The starting design is a 91-residue minibinder that lays its first and second helices along a largely helical target, a DUF3958 domain-containing protein from Bacillota.

The target sequence is: MVKDKSANERYEYNQKILQTERELEDLNTQHYQLKNTLENFEQTTEKEFRNLLEIDNEMMKRGSFSAQWDFEENQGKAQFLKNFLTQQQENLTHAFSQESQKLEDQREQFQGERDHLPWD

The starting binder is: MELSEEDEELLERYDEKKRYDQFFRYLRAIRRLIRFAQNGKLSKPIMFFFLNIIPSLVVMAAEDGGEEDPEMAKEMMKAVEKLYKKAKKMR

A model of the two together, with the target as the first chain:
Amino acid sequence: MVKDKSANERYEYNQKILQTERELEDLNTQHYQLKNTLENFEQTTEKEFRNLLEIDNEMMKRGSFSAQWDFEENQGKAQFLKNFLTQQQENLTHAFSQESQKLEDQREQFQGERDHLPWD
Amino acid sequence: MELSEEDEELLERYDEKKRYDQFFRYLRAIRRLIRFAQNGKLSKPIMFFFLNIIPSLVVMAAEDGGEEDPEMAKEMMKAVEKLYKKAKKMR
Repeated sequence: MVKDKSANERYEYNQKILQTERELEDLNTQHYQLKNTLENFEQTTEKEFRNLLEIDNEMMKRGSFSAQWDFEENQGKAQFLKNFLTQQQENLTHAFSQESQKLEDQREQFQGERDHLPWD
Repeated sequence: MELSEEDEELLERYDEKKRYDQFFRYLRAIRRLIRFAQNGKLSKPIMFFFLNIIPSLVVMAAEDGGEEDPEMAKEMMKAVEKLYKKAKKMR
């Protein structure tokens, strides 16, 4: 005969702990995928803005009266987008760190509650 | 020194084409972000990340080439509204 009077409760806490650990793994996967998405977008758009600025600069050298305005506009857009994406990459890391900490705290809470269950 | 009218027109068309191609890159990124927000089991802080970034990207995409597909911009803003309603339920 099993003497563990808390066996069902201990099993239930162990299942909650396992589920929390699976959520942490899913969270890490989501973070990696979103980080890569933002980094790839940033790299692609920076390359395209560099190409646009080179065209505008070439037109300015050839005497285009409108190219100065286009250059300043494209430079401003490129700088704004770079600053925005840098901030969003930091916000992404912060948001996932907050959620990861919440889940780690949750796991520690379930572990503590399980460990305080009576054996007899 | 001035460019010929033909040279200037050609370069302006090329410049417009590159801005339009960038518009579609924004759309691809926005669609991936919306899909993550719709399909994931997301916490409130992560949902607020999407609510901050997606509308800003839609506005930037519209400024760079949204005249080519204004219905797509409307569709994306509707998806943002759905995410906002979902986030309110997480309270």

The binder's first helix runs from around target M59 past L52 and F41 to L34, while its second follows target F96, L92, F84 and F80. All structures and binding effects here are computed rather than measured, and they may be mistaken. Each variant mutates the best binder so far, called the parent, and is compared with it.

Binder D15 sits near the like charges of target D56 and D70, and binder S56 rests against target F84. How would you describe the impact on binding of D to K at position 15 with S to V at position 56? Strongly positive, most likely, and this variant becomes the parent. K15 forms salt bridges with both aspartates and lies along target L52, I55 and M59, while V56 meets target F80 and F84. Turning repulsion into attraction plausibly helps, as may the greasier valine, but their shares cannot be separated.

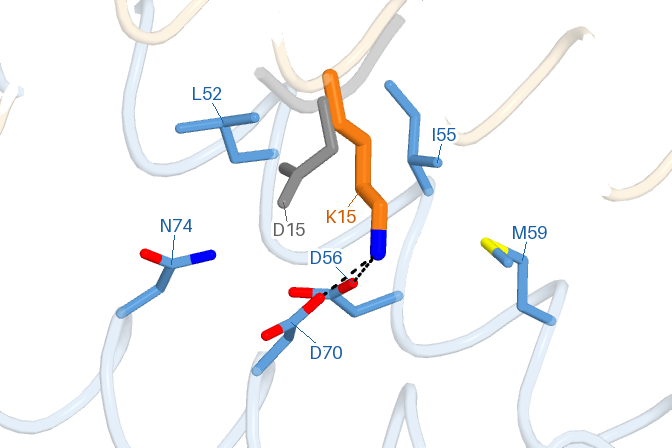
D to K at position 15 near target L52, I55, D56, M59 and D70, with the old side chain gray, the new one orange and target residues blue. Each close-up shows one of several predicted models, with close polar atoms joined by dashes; the text goes by what most predictions agree on, which may be fewer bonds.

Binder E8 only grazes target M59, S64 and S66, and binder Y14 leans on target I55. Is E to Y at position 8 with Y to L at position 14 likely to harm binding? No, it is likely neutral, and the parent stays. Y8 settles against M59 and L14 still meets I55, so one contact is preserved and the added one seems to be worth little.

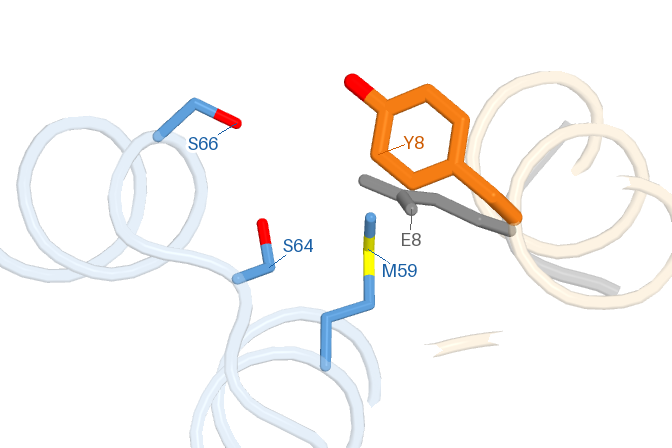
E to Y at position 8 near target M59, S64 and S66.

Binder D21 has no lasting partner, and binder Q22 touches target T45. True or false: D to K at position 21 with Q to I at position 22 would favor binding. True, by prediction, and both mutations are carried forward. Both new side chains reach target E48, and I22 also meets target F49. A positive charge probably suits the neighborhood of that glutamate, and a hydrocarbon side chain the aromatic ring.

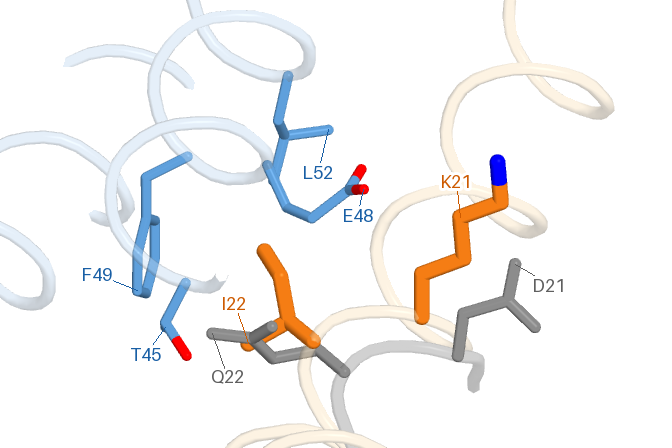
Q to I at position 22 and D to K at position 21 near target T45, E48, F49 and L52.

Binder F36 lies against target Q33 and L34, and binder L57 against target F41 and F84. Where does a variant with F to V at position 36 and L to Y at position 57 stand? Far behind the parent in predicted binding. V36 touches target Q30 and L34, while Y57 keeps both phenylalanines and adds target L85. The contacts show no obvious defect, though a bulky, hydroxyl-bearing ring may fit this hydrophobic patch poorly.

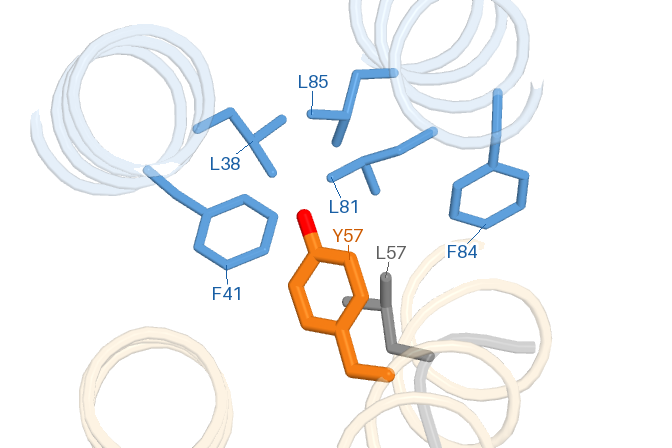
L to Y at position 57 near target L38, F41, L81, F84 and L85.

Binder A29 faces target F41, binder P55 has no regular contact, and binder V56 touches target F84. In what direction, if any, would binding move with A to E at position 29, P to G at position 55 and V to T at position 56? Sharply downward, the prediction says. E29 and T56 keep the same partners, and G55 has none. Polar groups now face aromatic rings, which is probably costly, and glycine may loosen the helix.

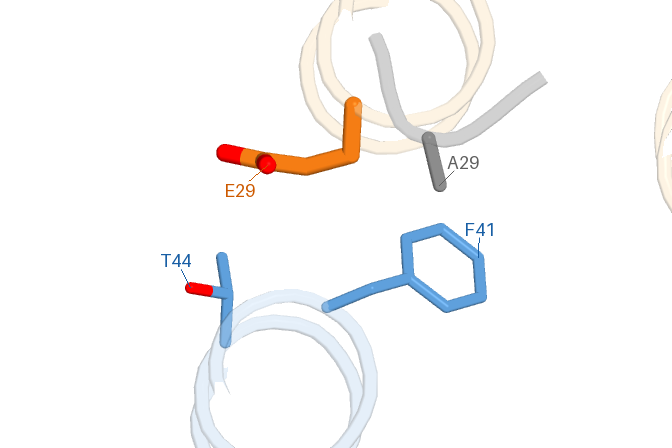
A to E at position 29 near target F41 and T44.

Binder D7 brushes target R62, and binder M60 contacts target F80 and L81. What impact would D to Q at position 7 with M to W at position 60 have on binding? Negligible, most likely. Q7 finds no partner, and W60 adds target F84 to the methionine's contacts, while binder L3 loses its backbone hydrogen bond to R62. There appears to be room for a large ring at position 60, but no net reward.

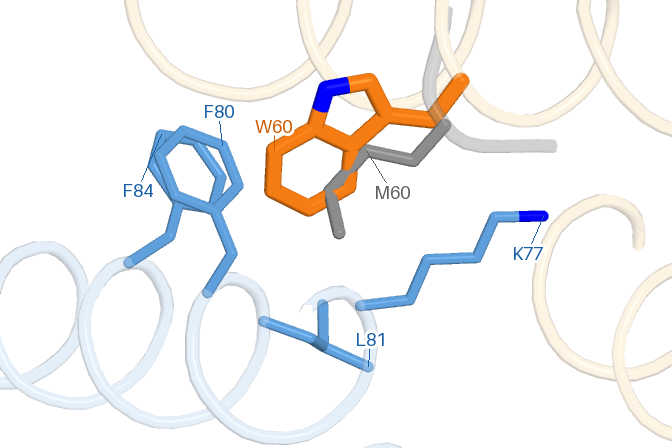
M to W at position 60 near target K77, F80, L81 and F84.

Binder L33 lightly touches target L34 and L38, and binder F36 covers target Q33 and L34. Is L to N at position 33 with F to Y at position 36 likely to be harmful? Yes, likely very harmful to binding. N33 hydrogen-bonds to target T37, and Y36 to Q33, but Y36 leaves L34, and contacts with target M59 and R62 slip at the far end. The new hydrogen bonds may be poor compensation for hydrophobic cover around the target's leucines.

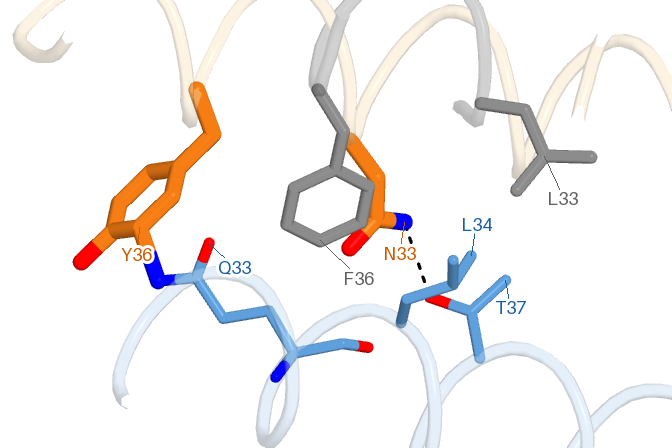
F to Y at position 36 and L to N at position 33 near target Q33, L34 and T37, with the old binder laid onto the new pose.

Binder E12 rests on target M59, and binder D64 forms a salt bridge with target K77. True or false: E to K at position 12 with D to E at position 64 would favor binding. False; predicted binding is essentially unaffected. K12 drifts to the edge of M59, and E64 preserves the bridge, suggesting that either acid can serve there.

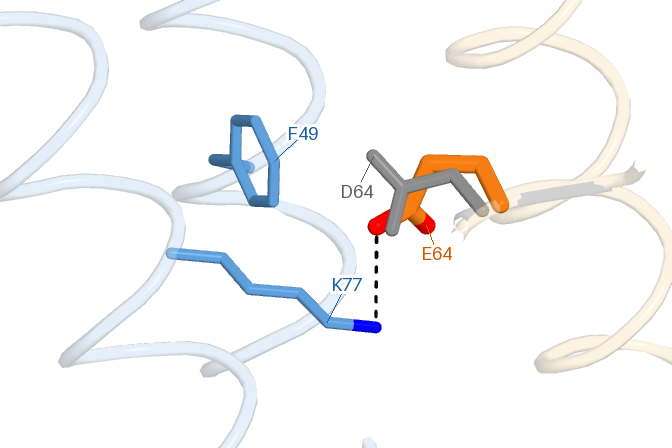
D to E at position 64 near target F49 and K77.

Binder R25 touches target T44 and forms a salt bridge with target E48, binder F50 meets target L34, and binder M60 meets target F80 and L81. Where would R to A at position 25, F to L at position 50 and M to E at position 60 leave binding? Ahead of the parent, by prediction, so this variant takes its place. A25 gives up the bridge but contacts target F41 and T44, L50 keeps L34, and E60 keeps F80. Binder L33 now reaches target T37, and binder K41 and L42 reach target Q30. Smaller side chains may let the helices seat more closely, though no mutation can take the credit alone.

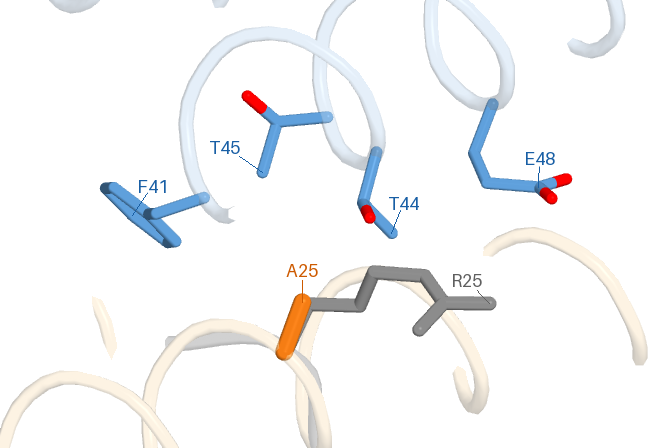
R to A at position 25 near target F41, T44, T45 and E48.

Binder K15 spans target L52, I55 and M59 and pairs with target D56 and D70, while binder N52 has no consistent partner. Which way, if any, would K to T at position 15 with N to F at position 52 move binding? Downward, in the prediction. T15 retains only L52, and F52 gains target F84 and Q88. The lost salt bridges and shorter reach probably outweigh the new aromatic contact.

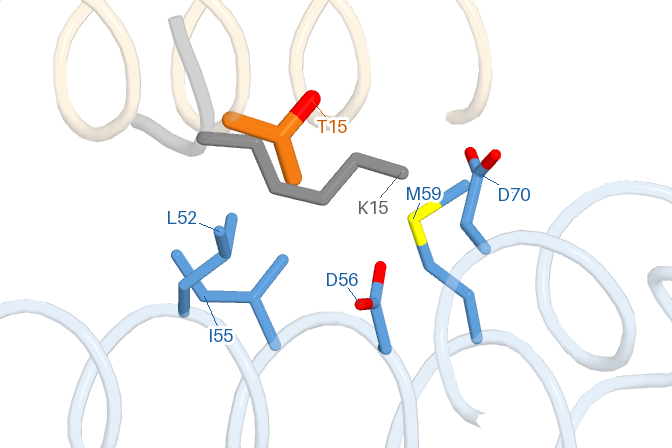
K to T at position 15 near target L52, I55, D56, M59 and D70.

The parent keeps that lysine, and its I46 nestles against target A95, F96 and E99. How would you describe the impact of K to H at position 15 with I to A at position 46? Negative for binding, most likely. H15 keeps the hydrophobic contacts but offers the target aspartates hydrogen bonds in place of salt bridges, and A46 scarcely reaches F96. Histidine is mostly uncharged at neutral pH, so lost charge and lost bulk could both contribute.

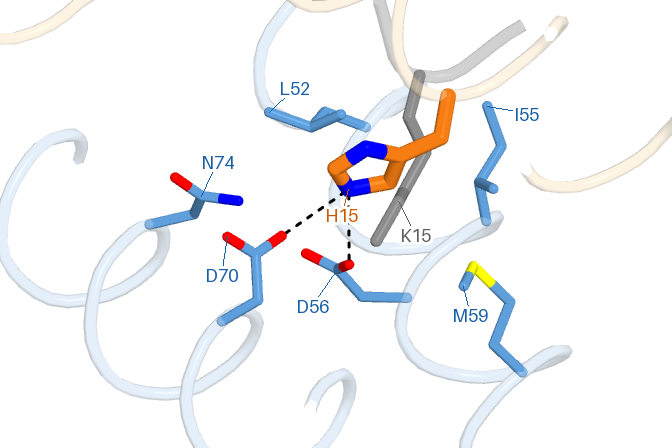
K to H at position 15 near target L52, I55, D56, M59 and D70.

In this parent, binder D7 forms a salt bridge with target R62, and binder D64 with target K77. Is D to F at position 7 with D to E at position 64 likely to hurt binding? No, it is likely neutral. F7 lies against R62, and E64 again holds K77. The bridge to R62 looks replaceable, perhaps because such exposed pairs compete with water.

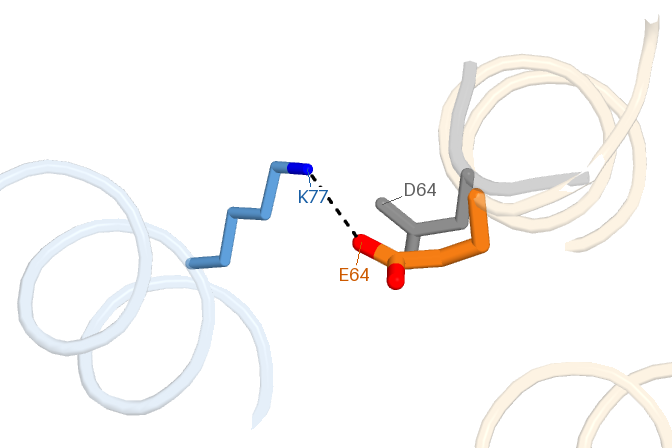
D to E at position 64 near target K77.

Binder F36 touches target Q33 and L34, and binder F49 touches target Q88, N91 and L92. True or false: F to T at position 36 with F to I at position 49 would favor binding. False; binding is expected to stay about the same. T36 keeps L34, and I49 keeps N91 and L92, so neither ring seems essential. This points suspicion toward the tyrosine at position 57 in the earlier variant that also shrank F36.

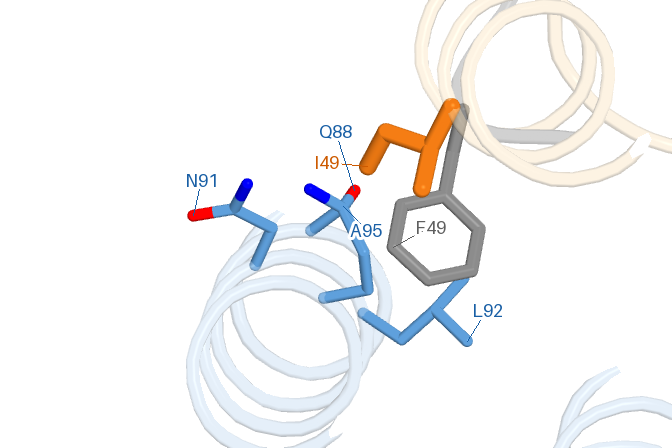
F to I at position 49 near target Q88, N91, L92 and A95.

Binder Y14 now just skims target I55, binder I22 meets target E48 and F49, and binder F49 lies over target Q88, N91 and L92. Where does a variant with Y to I at position 14, I to V at position 22 and F to L at position 49 stand? Level with the parent in computed binding. I14 engages I55, V22 keeps its partners, and L49 loses only Q88. These sites seem to accept several hydrophobic shapes.

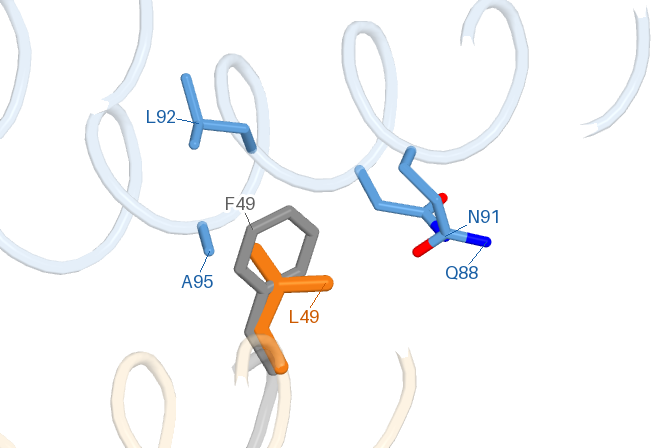
F to L at position 49 near target Q88, N91, L92 and A95.

Binder K18 forms a salt bridge with target E48 and touches target N51 and L52, while binder G40 and A79 make no stable contact. In what direction, if any, would K to T at position 18, G to Q at position 40 and A to K at position 79 move binding? In neither; it is predicted to stay put. T18 still touches E48 and L52, Q40 grazes target Q30 and Q33, and K79 remains clear of the target. This salt bridge appears dispensable.

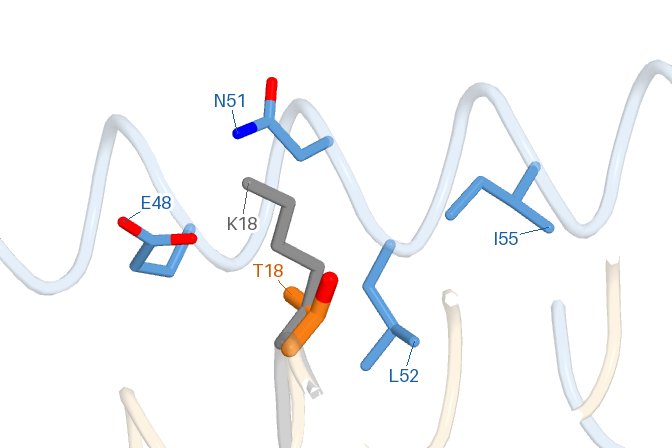
K to T at position 18 near target E48, N51, L52 and I55.

Binder K41 has a backbone hydrogen bond with target Q30, binder I46 meets target A95, F96 and E99, and binder L50 meets target L34. What would be the impact of K to A at position 41, I to F at position 46 and L to G at position 50? Strongly negative for binding, most likely. A41 loses the bond, F46 shifts toward target Q30, L34 and L92 while keeping F96, and G50 has no lasting contact. Glycine probably leaves a gap and weakens the helix, and the larger ring may disturb the fit.

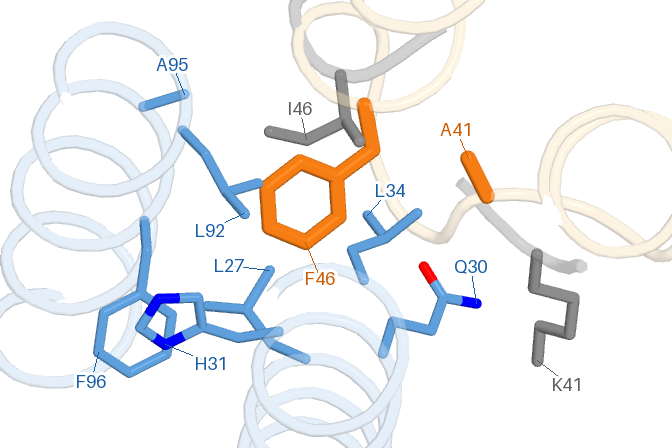
I to F at position 46 and K to A at position 41 near target Q30, L34, L92, A95 and F96.

Binder L33 rests on target T37, and binder F49 on target Q88, N91 and L92. Is L to I at position 33 with F to I at position 49 likely to be harmful to binding? No, likely neutral. I33 sits loosely by target L34, T37 and L38, and I49 keeps N91 and L92. Retaining hydrophobic character may be enough at both positions.

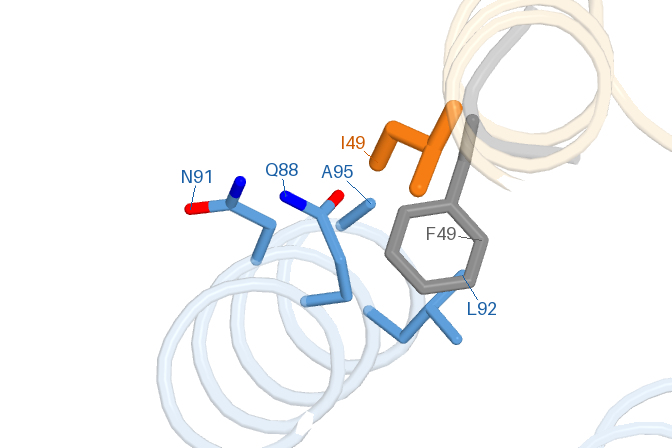
F to I at position 49 near target Q88, N91, L92 and A95.

Binder M1 brushes target R62 and G63, binder D7 pairs with R62, and binder K15 bridges target D56 and D70 while lying along L52, I55 and M59. True or false: M to P at position 1, D to T at position 7 and K to I at position 15 would favor binding. False; they are predicted to disfavor it. P1 and T7 find no partners, and I15 holds only L52 and I55. Since D7 was replaceable before, the missing positive charge at position 15 is the likelier cause.

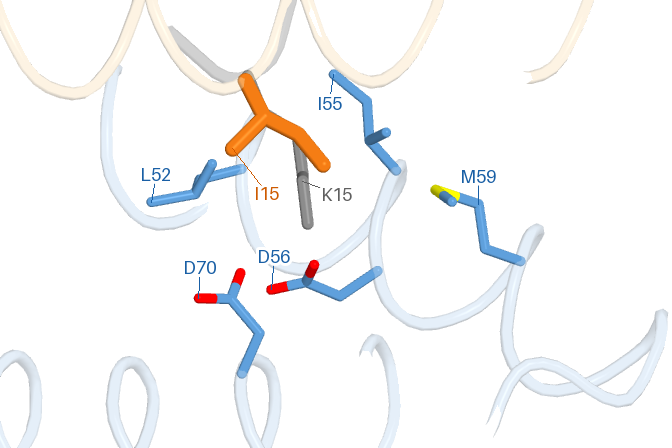
K to I at position 15 near target L52, I55, D56, M59 and D70.

Binder L3 lies against target M59 and R62, with a backbone hydrogen bond to the latter, and binder L33 touches target T37. Where would L to N at both position 3 and position 33 leave binding? Far behind the parent, according to the prediction. N3 loses its hold, and N33 only skims target L34 and T37. Both variants with asparagine at position 33 fare badly while the one with isoleucine holds level, suggesting a need for hydrophobicity there, though the loss of L3 may add to the damage.

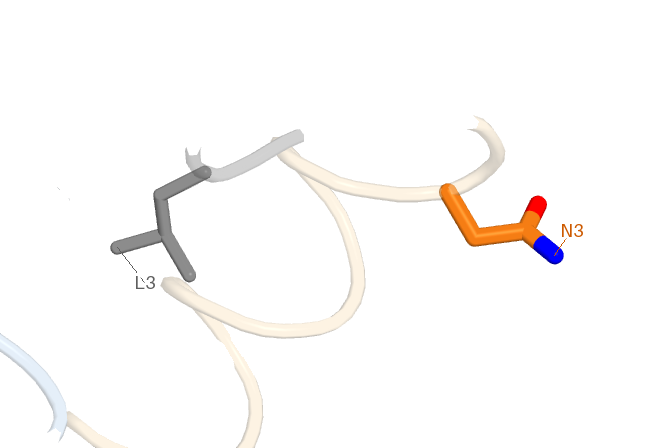
L to N at position 3, with the old binder laid onto the new pose and no target residue close enough to draw.

The best design overall carries K15, K21, I22, A25, L50, V56 and E60. Its interface is modelled with confidence, and its predicted binding is far better than that of the start.

Its sequence is: MELSEEDEELLERYKEKKRYKIFFAYLRAIRRLIRFAQNGKLSKPIMFFLLNIIPVLVVEAAEDGGEEDPEMAKEMMKAVEKLYKKAKKMR

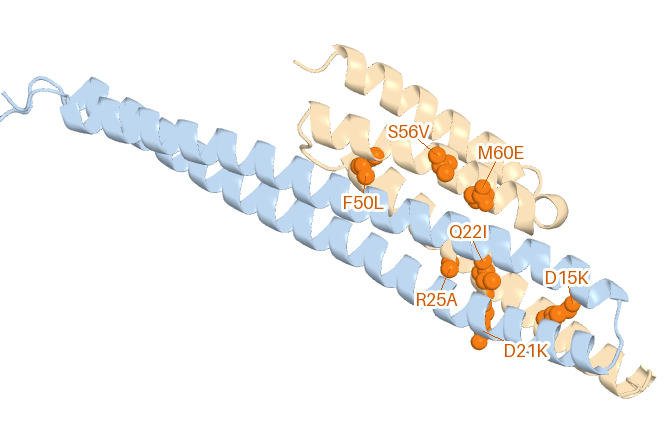
The whole final complex, with the target pale blue, the binder pale orange and side chains that differ from the start as orange spheres.

For this target, the predictions favor a long, positively charged side chain at binder position 15, able to lie across target L52, I55 and M59 and reach D56 and D70. They also favor a hydrophobic middle: alanines at binder positions 25 and 29 facing target F41, isoleucine or valine at 22 against target F49, and V56 and L57 against target F84. Toward target L34 and F96, they favor aliphatic side chains at binder positions 33, 46 and 50. Because the mutations come in groups, each of these preferences is an inference.

Binder positions 7, 14, 18, 49 and 60 appear more forgiving, and either acid at 64 can pair with target K77. The predictions argue against giving up the lysine at binder position 15, putting polar groups at 29 or 33, enlarging L57 to tyrosine, or stripping the side chains from 46 and 50.